# Stepwise mutation of a nanobody against enterobactin synthase component D

The target was enterobactin synthase component D from Hyphomicrobiales.

Target sequence, possibly a single domain: MSLLATLFEPGVGVATADPSRPAASLYPAEEAFVSHAVEQRRREFAIGRDCARMAMRTLGIPAQAVPAGGDRAPIWPDGIVGSISHCDGLCGAVVARRAHGFRSLGLDIEPASPLDDDLMDAICTGQEIDWLEALPACQSGLMARAIFSAKETVYKTQYPLSGQLIDFHAVSIRLDMAAARFAATFHVNASPFRVDEQLQGRFAIDAGFIVTAMALKSVQAKTARQEFTTWA

Starting nanobody, numbered sequentially rather than by an antibody scheme: EVQLVESGGGLVQPGGSLRLSCTTSTSIFSLLRLGWYRQAPGKQRELVASIRTSGRTDYADSMKGRFTISRDNARNTVFLEMNNLTTEDTAVYYCNARRPVFGRGTNDYWGQGTQVTVSS

Co-folded model of the target and the binder:
């Protein structure tokens, strides 16, 4: 079972890939985004799209193009939501059907290494820095990287719904290391999200990676699930 | 939007000193990595000094010991103190600010520049 599969509920298609392997050819609609990119950037894009198609296959979704928009976000097939992430050593993609109650998915993969010192104030809020400083010194840099990853995941989750280019301080993260969950609190309005609204996510630190994950469900799908049965 | 306004340039004799200032009204000043660059006629723009959000500084090798960068987050101001100036320091000096953005990119902001002329 992949590291990603443990972070998402049933109904989410997940795939991982080794980014060092050769990527398949891109669809014509995908090539437009990377037609002027350097080879390394083109390869990273292609492997991410391979991973997205593998995730789609797990849900019976036929292979097809997943272009990038002008905002660099993936353009998923009608009725599909998803997220793609990669770092050195791991590429991942997650997808789900909107008809199954998924409004948005967020995924971020980071190396399990300390956050660079010069990024701390730019990414972490004062409250987050206070929390980090209370940790054993050997953990604080790694946990700061986990906060960064959680914020990337929140950004990817909220952006398809709000269209807002929020910054790192627009959201604060509280990690629950024992439960392997995180809570994200908005400090700005980014309609449909409101100030003080919380979103819940999950994370794992394993095999040299940090992975953060979020799945946002619709109200209509929640009602339908309640009518059938409780499931785990 | 970050708008940067430089001041403090001018004419100075060799061996002299100047203090450049760069101000902005942005609420995110404390989150910015700040720097000074310069461009002499016919040359490429080059880094002079930068100062991180942490206060750590980096200097181009030829400026070490003569130039000092500092920041005042309460006044939204970054400074460049230039000492022992030579004619080779004649250039337009530009204030730069940058910050990380989601998707692992950066936003860069540039001032209009201030002229520093070192001549007798």
């Amino acid at each position: 079972m992949s590291l990603l599969a443990t972070l998402f509920e049933p109904g989410v298609g997940v795939a991982t890939a080794d980014p060092s392997r050769p990527a398949a050819s891109l669809y014509p609609a995908e090539e437009a985004f990377v037609s002027h990119a350097v080879e390394q950037r083109r390869r990273e894009f292609a492997i991410g799209r391979d991973c997205a198609r593998m995730a789609m296959r797990t849900l019976g979704i036929p292979a097809q193009a997943v272009p990038a928009g002008g905002d660099r976000a993936p353009i998923w097939p009608d009725g599909i939501v998803g997220s793609i992430s990669h770092c050195d050593g791991l590429c991942g993609a997650v997808v789900a059907r909107r008809a199954h109650g998924f409004r948005s998915l967020g995924l971020d993969i980071e190396p399990a290494s300390p956050l660079d010192d010069d990024l701390m104030d730019a990414i972490c809020t004062g409250q987050e820095i206070d929390w980090l400083e209370a940790l054993p010194a050997c953990q604080s840099g790694l946990m700061a990287r986990a906060i960064f990853s959680a914020k990337e995941t929140v950004y990817k989750t909220q952006y398809p719904l709000s269209g807002q280019l929020i910054d790192f301080h627009a959201v604060s993260i509280r990690l629950d290391m024992a439960a392997a969950r995180f809570a994200a609190t908005f400090h700005v309005n980014a309609s449909p999200f409101r100030v003080d609204e919380q979103l819940q996510g999950r994370f794992a630190i394993d095999a040299g990676f940090i992975v953060t994950a979020m799945a946002l469900k619709s109200v209509q799908a929640k009602t339908a699930r309640q009518e059938f049965t409780t499931w785990a | 939007e970050v708008q940067l306004v430089e001041s403090g340039g001018g004419l100075v004799q060799p061996g002299g000193s100047l203090r450049l200032s760069c101000t902005t009204s942005t609420s995110i000043f404390s989150l910015l990595r700040l720097g000074w660059y310069r461009q002499a006629p016919g040359k490429q723009r080059e880094l002079v000094a930068s100062i991180r959000t942490s206060g750590r500084t980096d200097y181009a090798d030829s400026m070490k010991g003569r130039f000092t960068i500092s920041r005042d987050n309460a006044r939204n101001t970054v400074f460049l103190e230039m000492n022992n100036l030579t004619t080779e320091d004649t250039a337009v000096y530009y204030c730069n600010a940058r910050r990380p953005v989601f998707g692992r990119g950066t936003n860069d902001y540039w001032g209009q520049g201030t002229q520093v002329t070192v001549s007798s």

All structures and changes in binding described here were predicted by computation, and none was verified experimentally.

## 1. Leu31Phe and Ser54Arg

Leu31Phe in CDR1 and Ser54Arg in CDR2 were together predicted to boost binding, and the variant became the running best. The starting nanobody could not be placed reliably on the target. In the variant, Phe31 rested against the target's helical residues Ala122 and His169, while Arg54 formed salt bridges with Asp117 and Asp121 and lay against Met120 and Asp121. A long cationic side chain plausibly suited this acidic helix, although neither mutation was tested alone.

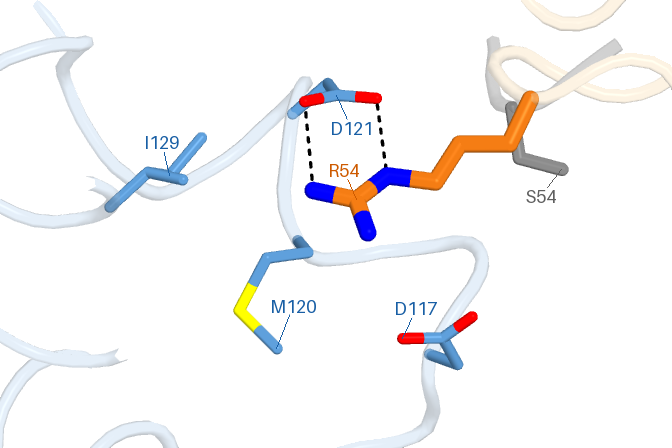
Ser54Arg beside target Asp117, Met120, Asp121 and Ile129, with the old side chain in gray, the new one in orange and target residues in blue. Dashes in these pictures mark polar contacts in a single prediction; a bond that most other predictions lack is treated as absent in the text.

## 2. Phe102Met

With Phe102Met in CDR3, computed binding went up, and the mutation was carried forward. Methionine preserved the phenylalanine's contacts with target Lys151, Tyr155, Ile166, Asp167 and Phe168, but not with Glu152. Elsewhere, binder Arg54 stopped packing against Asp121, and binder Arg104 lost a salt bridge to target Glu110. A flexible side chain may have fitted this partly hydrophobic site more comfortably than a rigid ring, but the lost contacts did not themselves explain the gain.

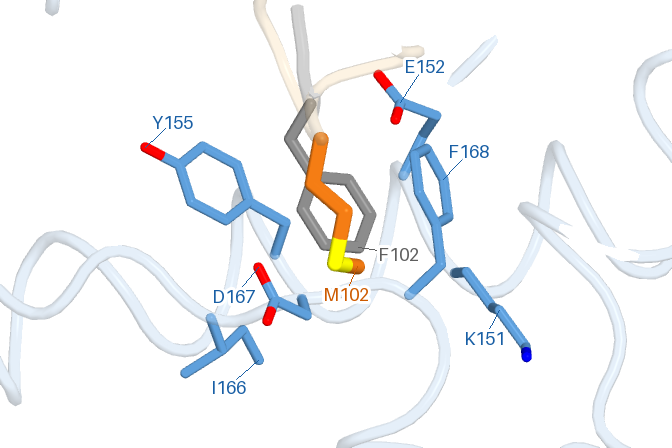
Phe102Met among target Lys151, Glu152, Tyr155, Ile166, Asp167 and Phe168.

## 3. Leu32Tyr and Arg104His

Combining Leu32Tyr in CDR1 with Arg104His in CDR3 gave a better predicted binder and a new running best. Arg104 had hydrogen-bonded to the backbone of target Asp71 while lying near the like-charged Arg72. His104 instead hydrogen-bonded to the target's strand residues Asp108 and Glu110, nestled against Phe148 and Glu152, and bonded to Glu152 through its backbone.

Tyr32 made no lasting contact, whereas leucine had touched target Asp118 and Leu119, but binder Thr53 gained a backbone hydrogen bond to Asp118. Relief of repulsion and the new polar contacts may have helped, though the contributions of the mutations could not be separated.

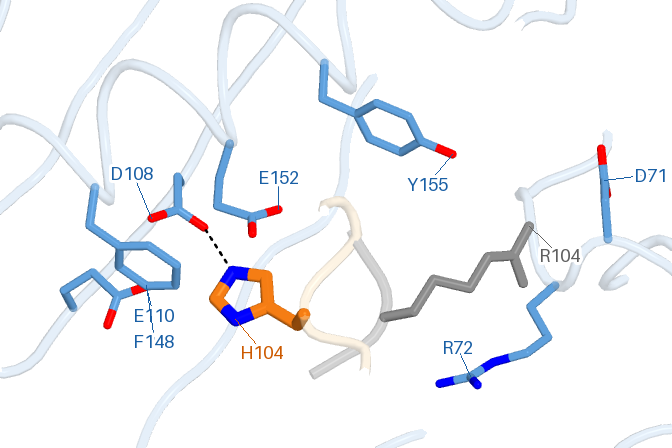
Arg104His with target Asp71, Arg72, Asp108, Glu110, Phe148, Glu152 and Tyr155.

## 4. Gly103Asn

The CDR3 mutation Gly103Asn was strongly disfavored by the calculation and was discarded. Asparagine kept the glycine's backbone hydrogen bond to target Glu152 and added packing against Tyr155, but the nanobody moved on the target. The local contacts offered no explanation for so large a loss.

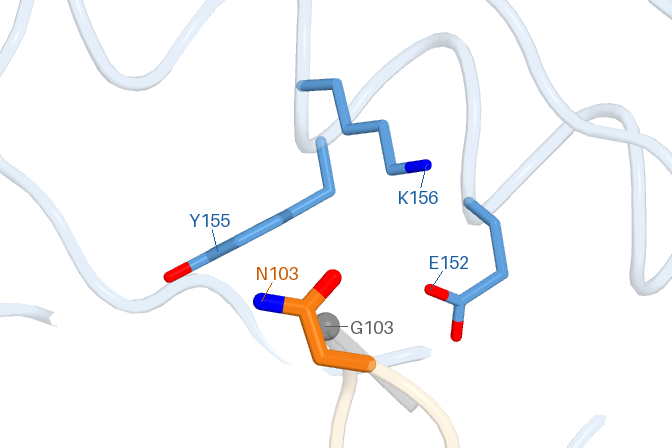
Gly103Asn next to target Glu152, Tyr155 and Lys156.

## 5. Asn107Leu

Asn107Leu, also in CDR3, was inferior to the running best by the score and was not kept. Neither side chain engaged the target persistently, so the interface contacts did not account for the decline.

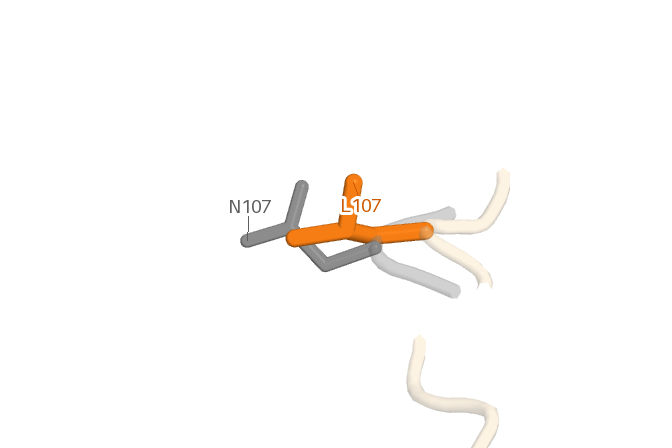
Asn107Leu, with no target residue near enough to be drawn.

## 6. Arg33Asn and Gly103Asn

Pairing Arg33Asn in CDR1 with Gly103Asn was predicted to diminish binding greatly, and the running best stood. Arg33 had leaned on target Asp118 and formed a salt bridge with it, and the Gly103 backbone had bonded to target Glu152. The variant had no dependable modelled placement. Removing a complementary charge may have contributed, but Gly103Asn had already been costly alone.

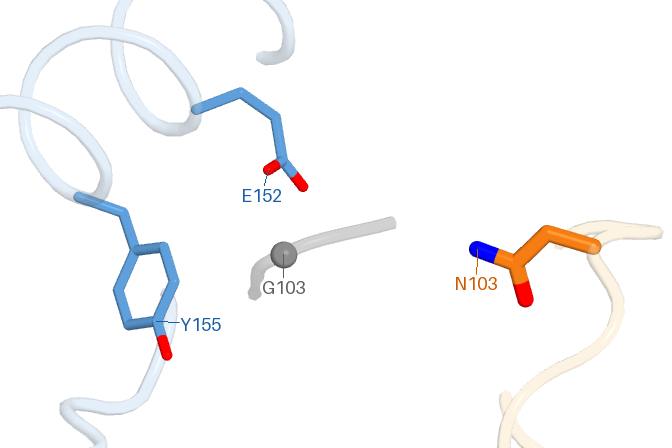
Gly103Asn near target Glu152 and Tyr155, with the variant superimposed on the earlier design's pose.

## 7. Arg99Ile

Computed binding went down sharply with Arg99Ile in CDR3, which was rejected. Arginine had formed a salt bridge with Asp167 in a target loop, whereas isoleucine found no stable partner. The nanobody shifted, so that its Phe31 left target Asp121 and its Thr53 lost hydrogen bonds to Asp118. New packing of Thr53 against target Asp121 and of His104 against Tyr155 did not compensate, suggesting that the charge pair had helped to orient the whole binder.

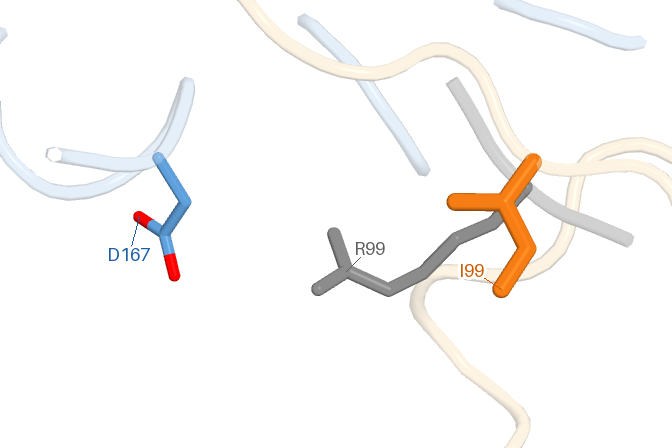
Arg99Ile opposite target Asp167.

## 8. Arg54Asn, Met102Phe and His104Gly

Arg54Asn, Met102Phe and His104Gly together produced a much poorer predicted binder, and none was retained. Asn54 only grazed target Asp121, giving up the arginine's salt bridges and its contact with Met120. Gly104 merely brushed target Glu152, without the histidine's hydrogen bonds or packing, while Phe102 resumed its earlier contacts. Binder Phe31 also lost target Asp121 and Ala122, and Thr53 lost its backbone bond to Asp118. Weakening the polar contacts of CDR2 and CDR3 at once was a likely cause.

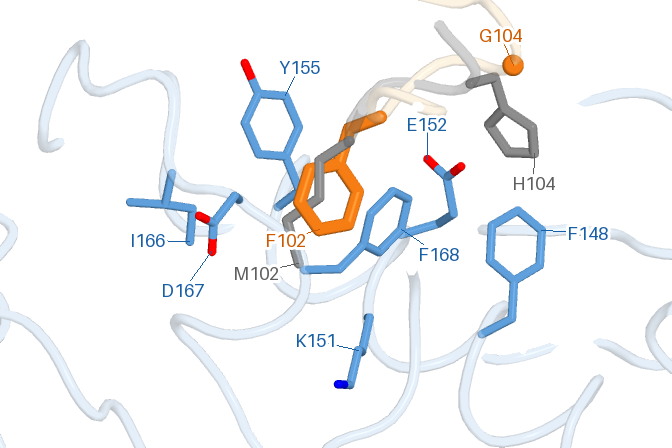
Met102Phe and His104Gly with target Phe148, Lys151, Glu152, Tyr155, Ile166, Asp167 and Phe168.

## 9. Arg52Phe and Arg54Trp

The calculation heavily disfavored the CDR2 pair Arg52Phe and Arg54Trp, leaving the running best unchanged. Arg52 had formed a salt bridge with target Asp116 and lain against Asp118, while Arg54 had paired with Asp117 and Asp121. No trustworthy arrangement of the new complex emerged. Bulky neutral rings presumably could not replace positive charges facing this cluster of carboxylates.

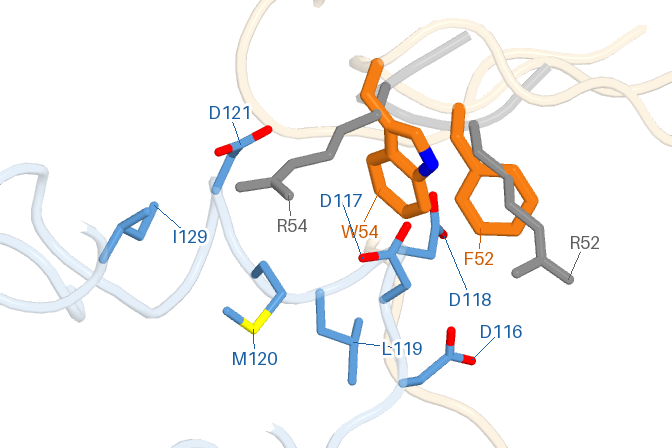
Arg52Phe and Arg54Trp near target Asp116 through Asp121 and Ile129, with the variant overlaid on the earlier design's pose.

## 10. Ile28Ser and Asn107Leu

Ile28Ser in CDR1, combined with Asn107Leu, left computed binding about the same, and the pair was not adopted. Neither position held a lasting contact with the target before or after. Because Asn107Leu alone had been unfavorable, Ile28Ser may have offset it, by a route the contacts did not reveal.

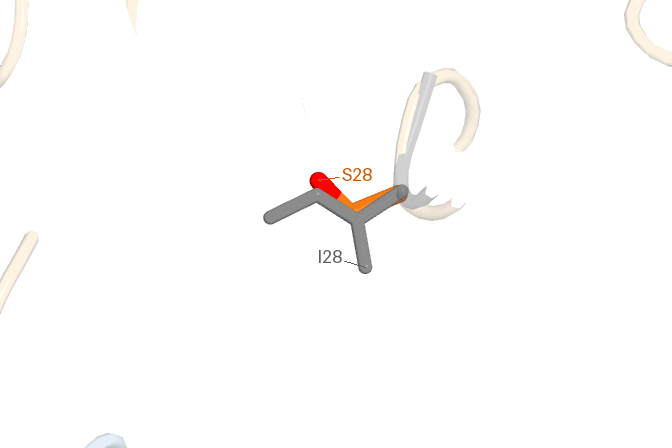
Ile28Ser, with no target residue within drawing range.

## 11. Arg52Thr

Arg52Thr was roughly level with the running best by the score, and arginine stayed. Threonine still touched target Asp118 but could not maintain the salt bridge to Asp116. Meanwhile, binder Arg56 acquired a salt bridge to target Asp117. The Asp116 pairing therefore appeared dispensable, perhaps because a neighboring arginine could engage the same acidic patch.

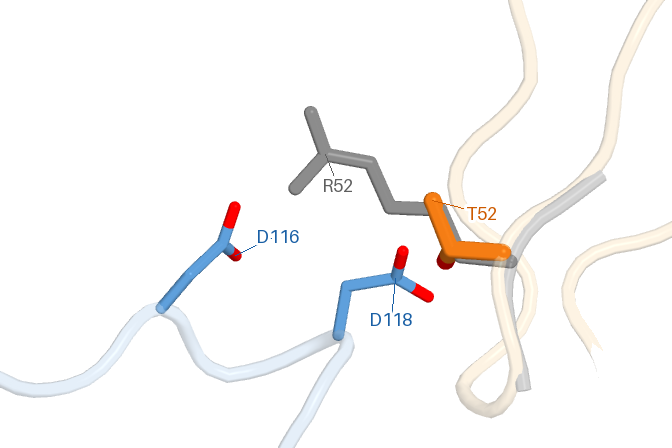
Arg52Thr beside target Asp116 and Asp118.

## 12. Phe31Thr, Arg54Lys and Pro100Met

The variant carrying Phe31Thr, Arg54Lys and the CDR3 mutation Pro100Met was far inferior by the score and was set aside. Thr31 lost the ring's contacts with target Asp121, Ala122 and His169. Lys54 paired with target Asp121 but no longer reached Asp117 or Met120. Pro100 had fitted against target Leu119, Ala122, Ile123 and Phe168, and methionine exchanged Ala122 and Ile123 for Phe148.

The nanobody also moved. Its Arg52 gained a salt bridge to target Asp118, but Thr53 lost its backbone bond to that residue, and His104 lost its hydrogen bonds to target Asp108 and Glu110. The disruption could not be assigned to any single mutation.

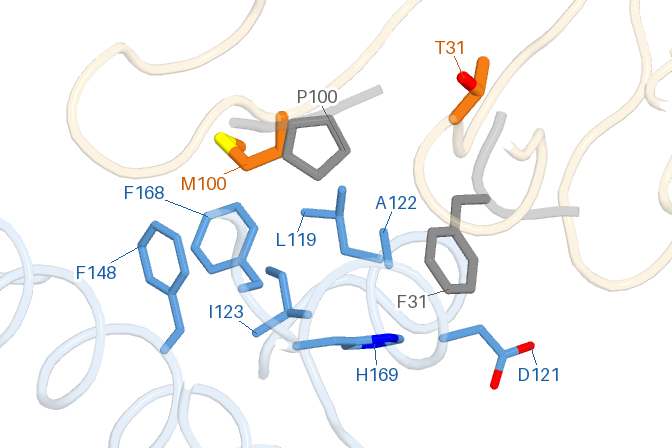
Pro100Met and Phe31Thr with target Leu119, Asp121, Ala122, Ile123, Phe148, Phe168 and His169.

## 13. Gly103Asn, Asn107Leu and Asp108Glu

Gly103Asn, Asn107Leu and Asp108Glu, all in the binder's CDR3, were jointly favored by the calculation and entered the running best. As in step 4, Asn103 kept the backbone hydrogen bond to target Glu152 and added contact with Tyr155. Binder positions 107 and 108 remained without a steady partner.

Gly103Asn and Asn107Leu had each been unfavorable alone, so the Tyr155 contact was not a sufficient explanation. The combination may have let the loop accommodate asparagine without displacing the binder, but Asp108Glu was never tested separately.

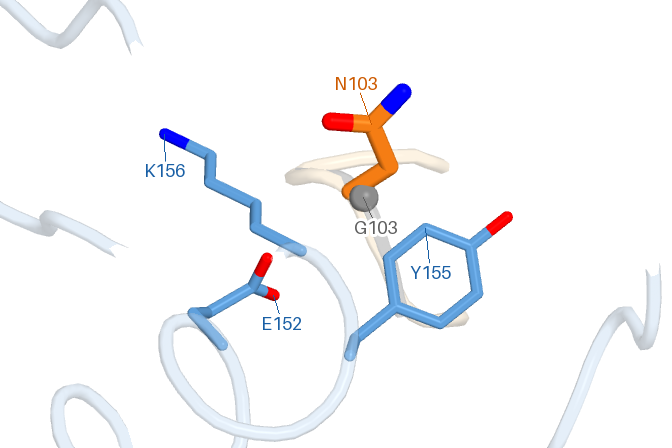
Gly103Asn alongside target Glu152, Tyr155 and Lys156.

## 14. Arg33Asp and Thr53Leu

Arg33Asp in CDR1 and Thr53Leu in CDR2 were predicted to diminish binding severely, and both were dropped. The original residues had converged on target Asp118, Arg33 through a salt bridge and Thr53 through packing and hydrogen bonds to its side chain and backbone. Asp33 made no persistent contact, and Leu53 lay against target Ala122 and Asp121 instead.

Binder Arg52 and Arg56 took up salt bridges with Asp118, but Phe31 lost target Asp121 and Ala122, and Arg54 lost its bridge to Asp117. A like charge and a side chain lacking a hydroxyl were probably both ill suited to Asp118.

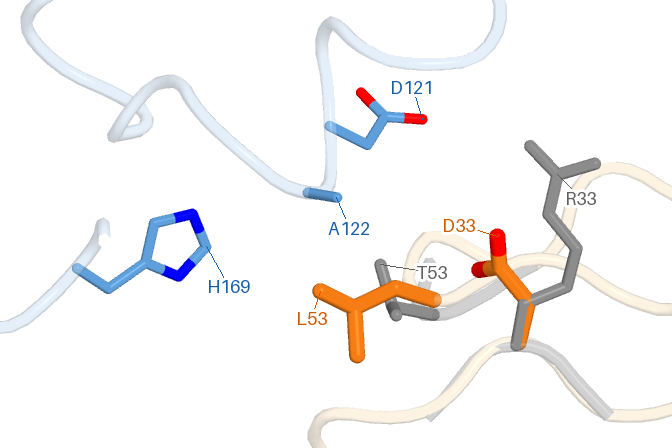
Thr53Leu and Arg33Asp with target Asp121, Ala122 and His169, with the old binder superimposed on the new pose.

## 15. Arg54Ile

Arg54Ile yielded a poorer predicted binder and was not carried forward. Isoleucine rested against target Asp117 but lacked the arginine's salt bridges to Asp117 and Asp121 and its contact with Met120. This step isolated position 54 and supported the inference that charge and reach mattered there.

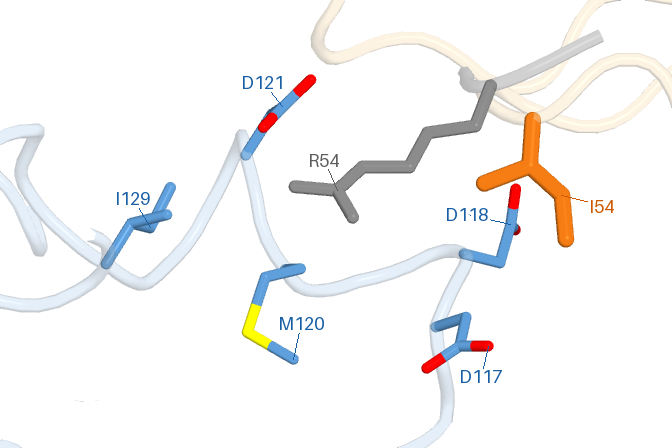
Arg54Ile near target Asp117, Asp118, Met120, Asp121 and Ile129.

## The resulting design

The overall best design came from step 13 and carried Leu31Phe, Leu32Tyr, Ser54Arg, Phe102Met, Gly103Asn, Arg104His, Asn107Leu and Asp108Glu. It was far superior to the start by the score, and its interface was predicted with confidence.

Final sequence: EVQLVESGGGLVQPGGSLRLSCTTSTSIFSFYRLGWYRQAPGKQRELVASIRTRGRTDYADSMKGRFTISRDNARNTVFLEMNNLTTEDTAVYYCNARRPVMNHGTLEYWGQGTQVTVSS

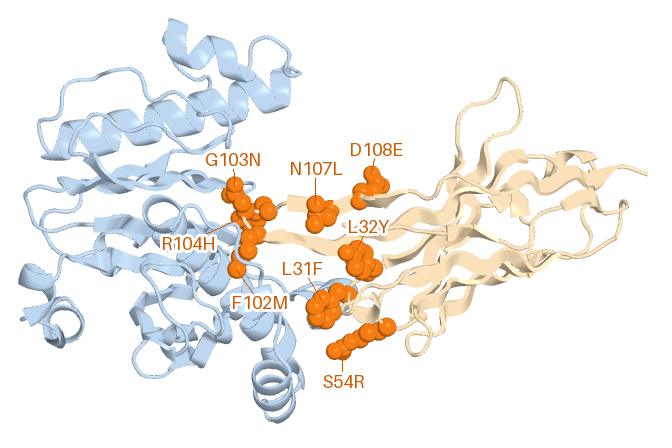
The whole final complex, with the target in pale blue, the binder in pale orange and side chains differing from the start as orange spheres.

## What the predictions favored

Opposite the target's acidic stretch from Asp116 to Asp121, the predictions favored positive charges and hydrogen-bonding groups. Binder Arg54 reached Asp117 and Asp121, while Arg33 and the small, hydroxyl-bearing Thr53 held Asp118. Position 52 tolerated either arginine or threonine. On a separate target loop, Asp167 called for the positive charge of binder Arg99.

Nonpolar contact came from the binder's aromatic Phe31 against Ala122 and His169, compact Pro100 against Leu119, Ile123 and Phe168, and flexible Met102 beside Tyr155 and Ile166. His104 combined packing against target Phe148 with hydrogen bonds to target Asp108, Glu110 and Glu152.

The calculations argued against isoleucine at binder positions 54 and 99, and against combinations that stripped charge or hydrogen bonding from positions 33, 53, 54 or 104. Asparagine at 103 was favored only alongside Leu107 and Glu108, so CDR3 mutations were best judged in combination, including those at residues with no lasting target contact.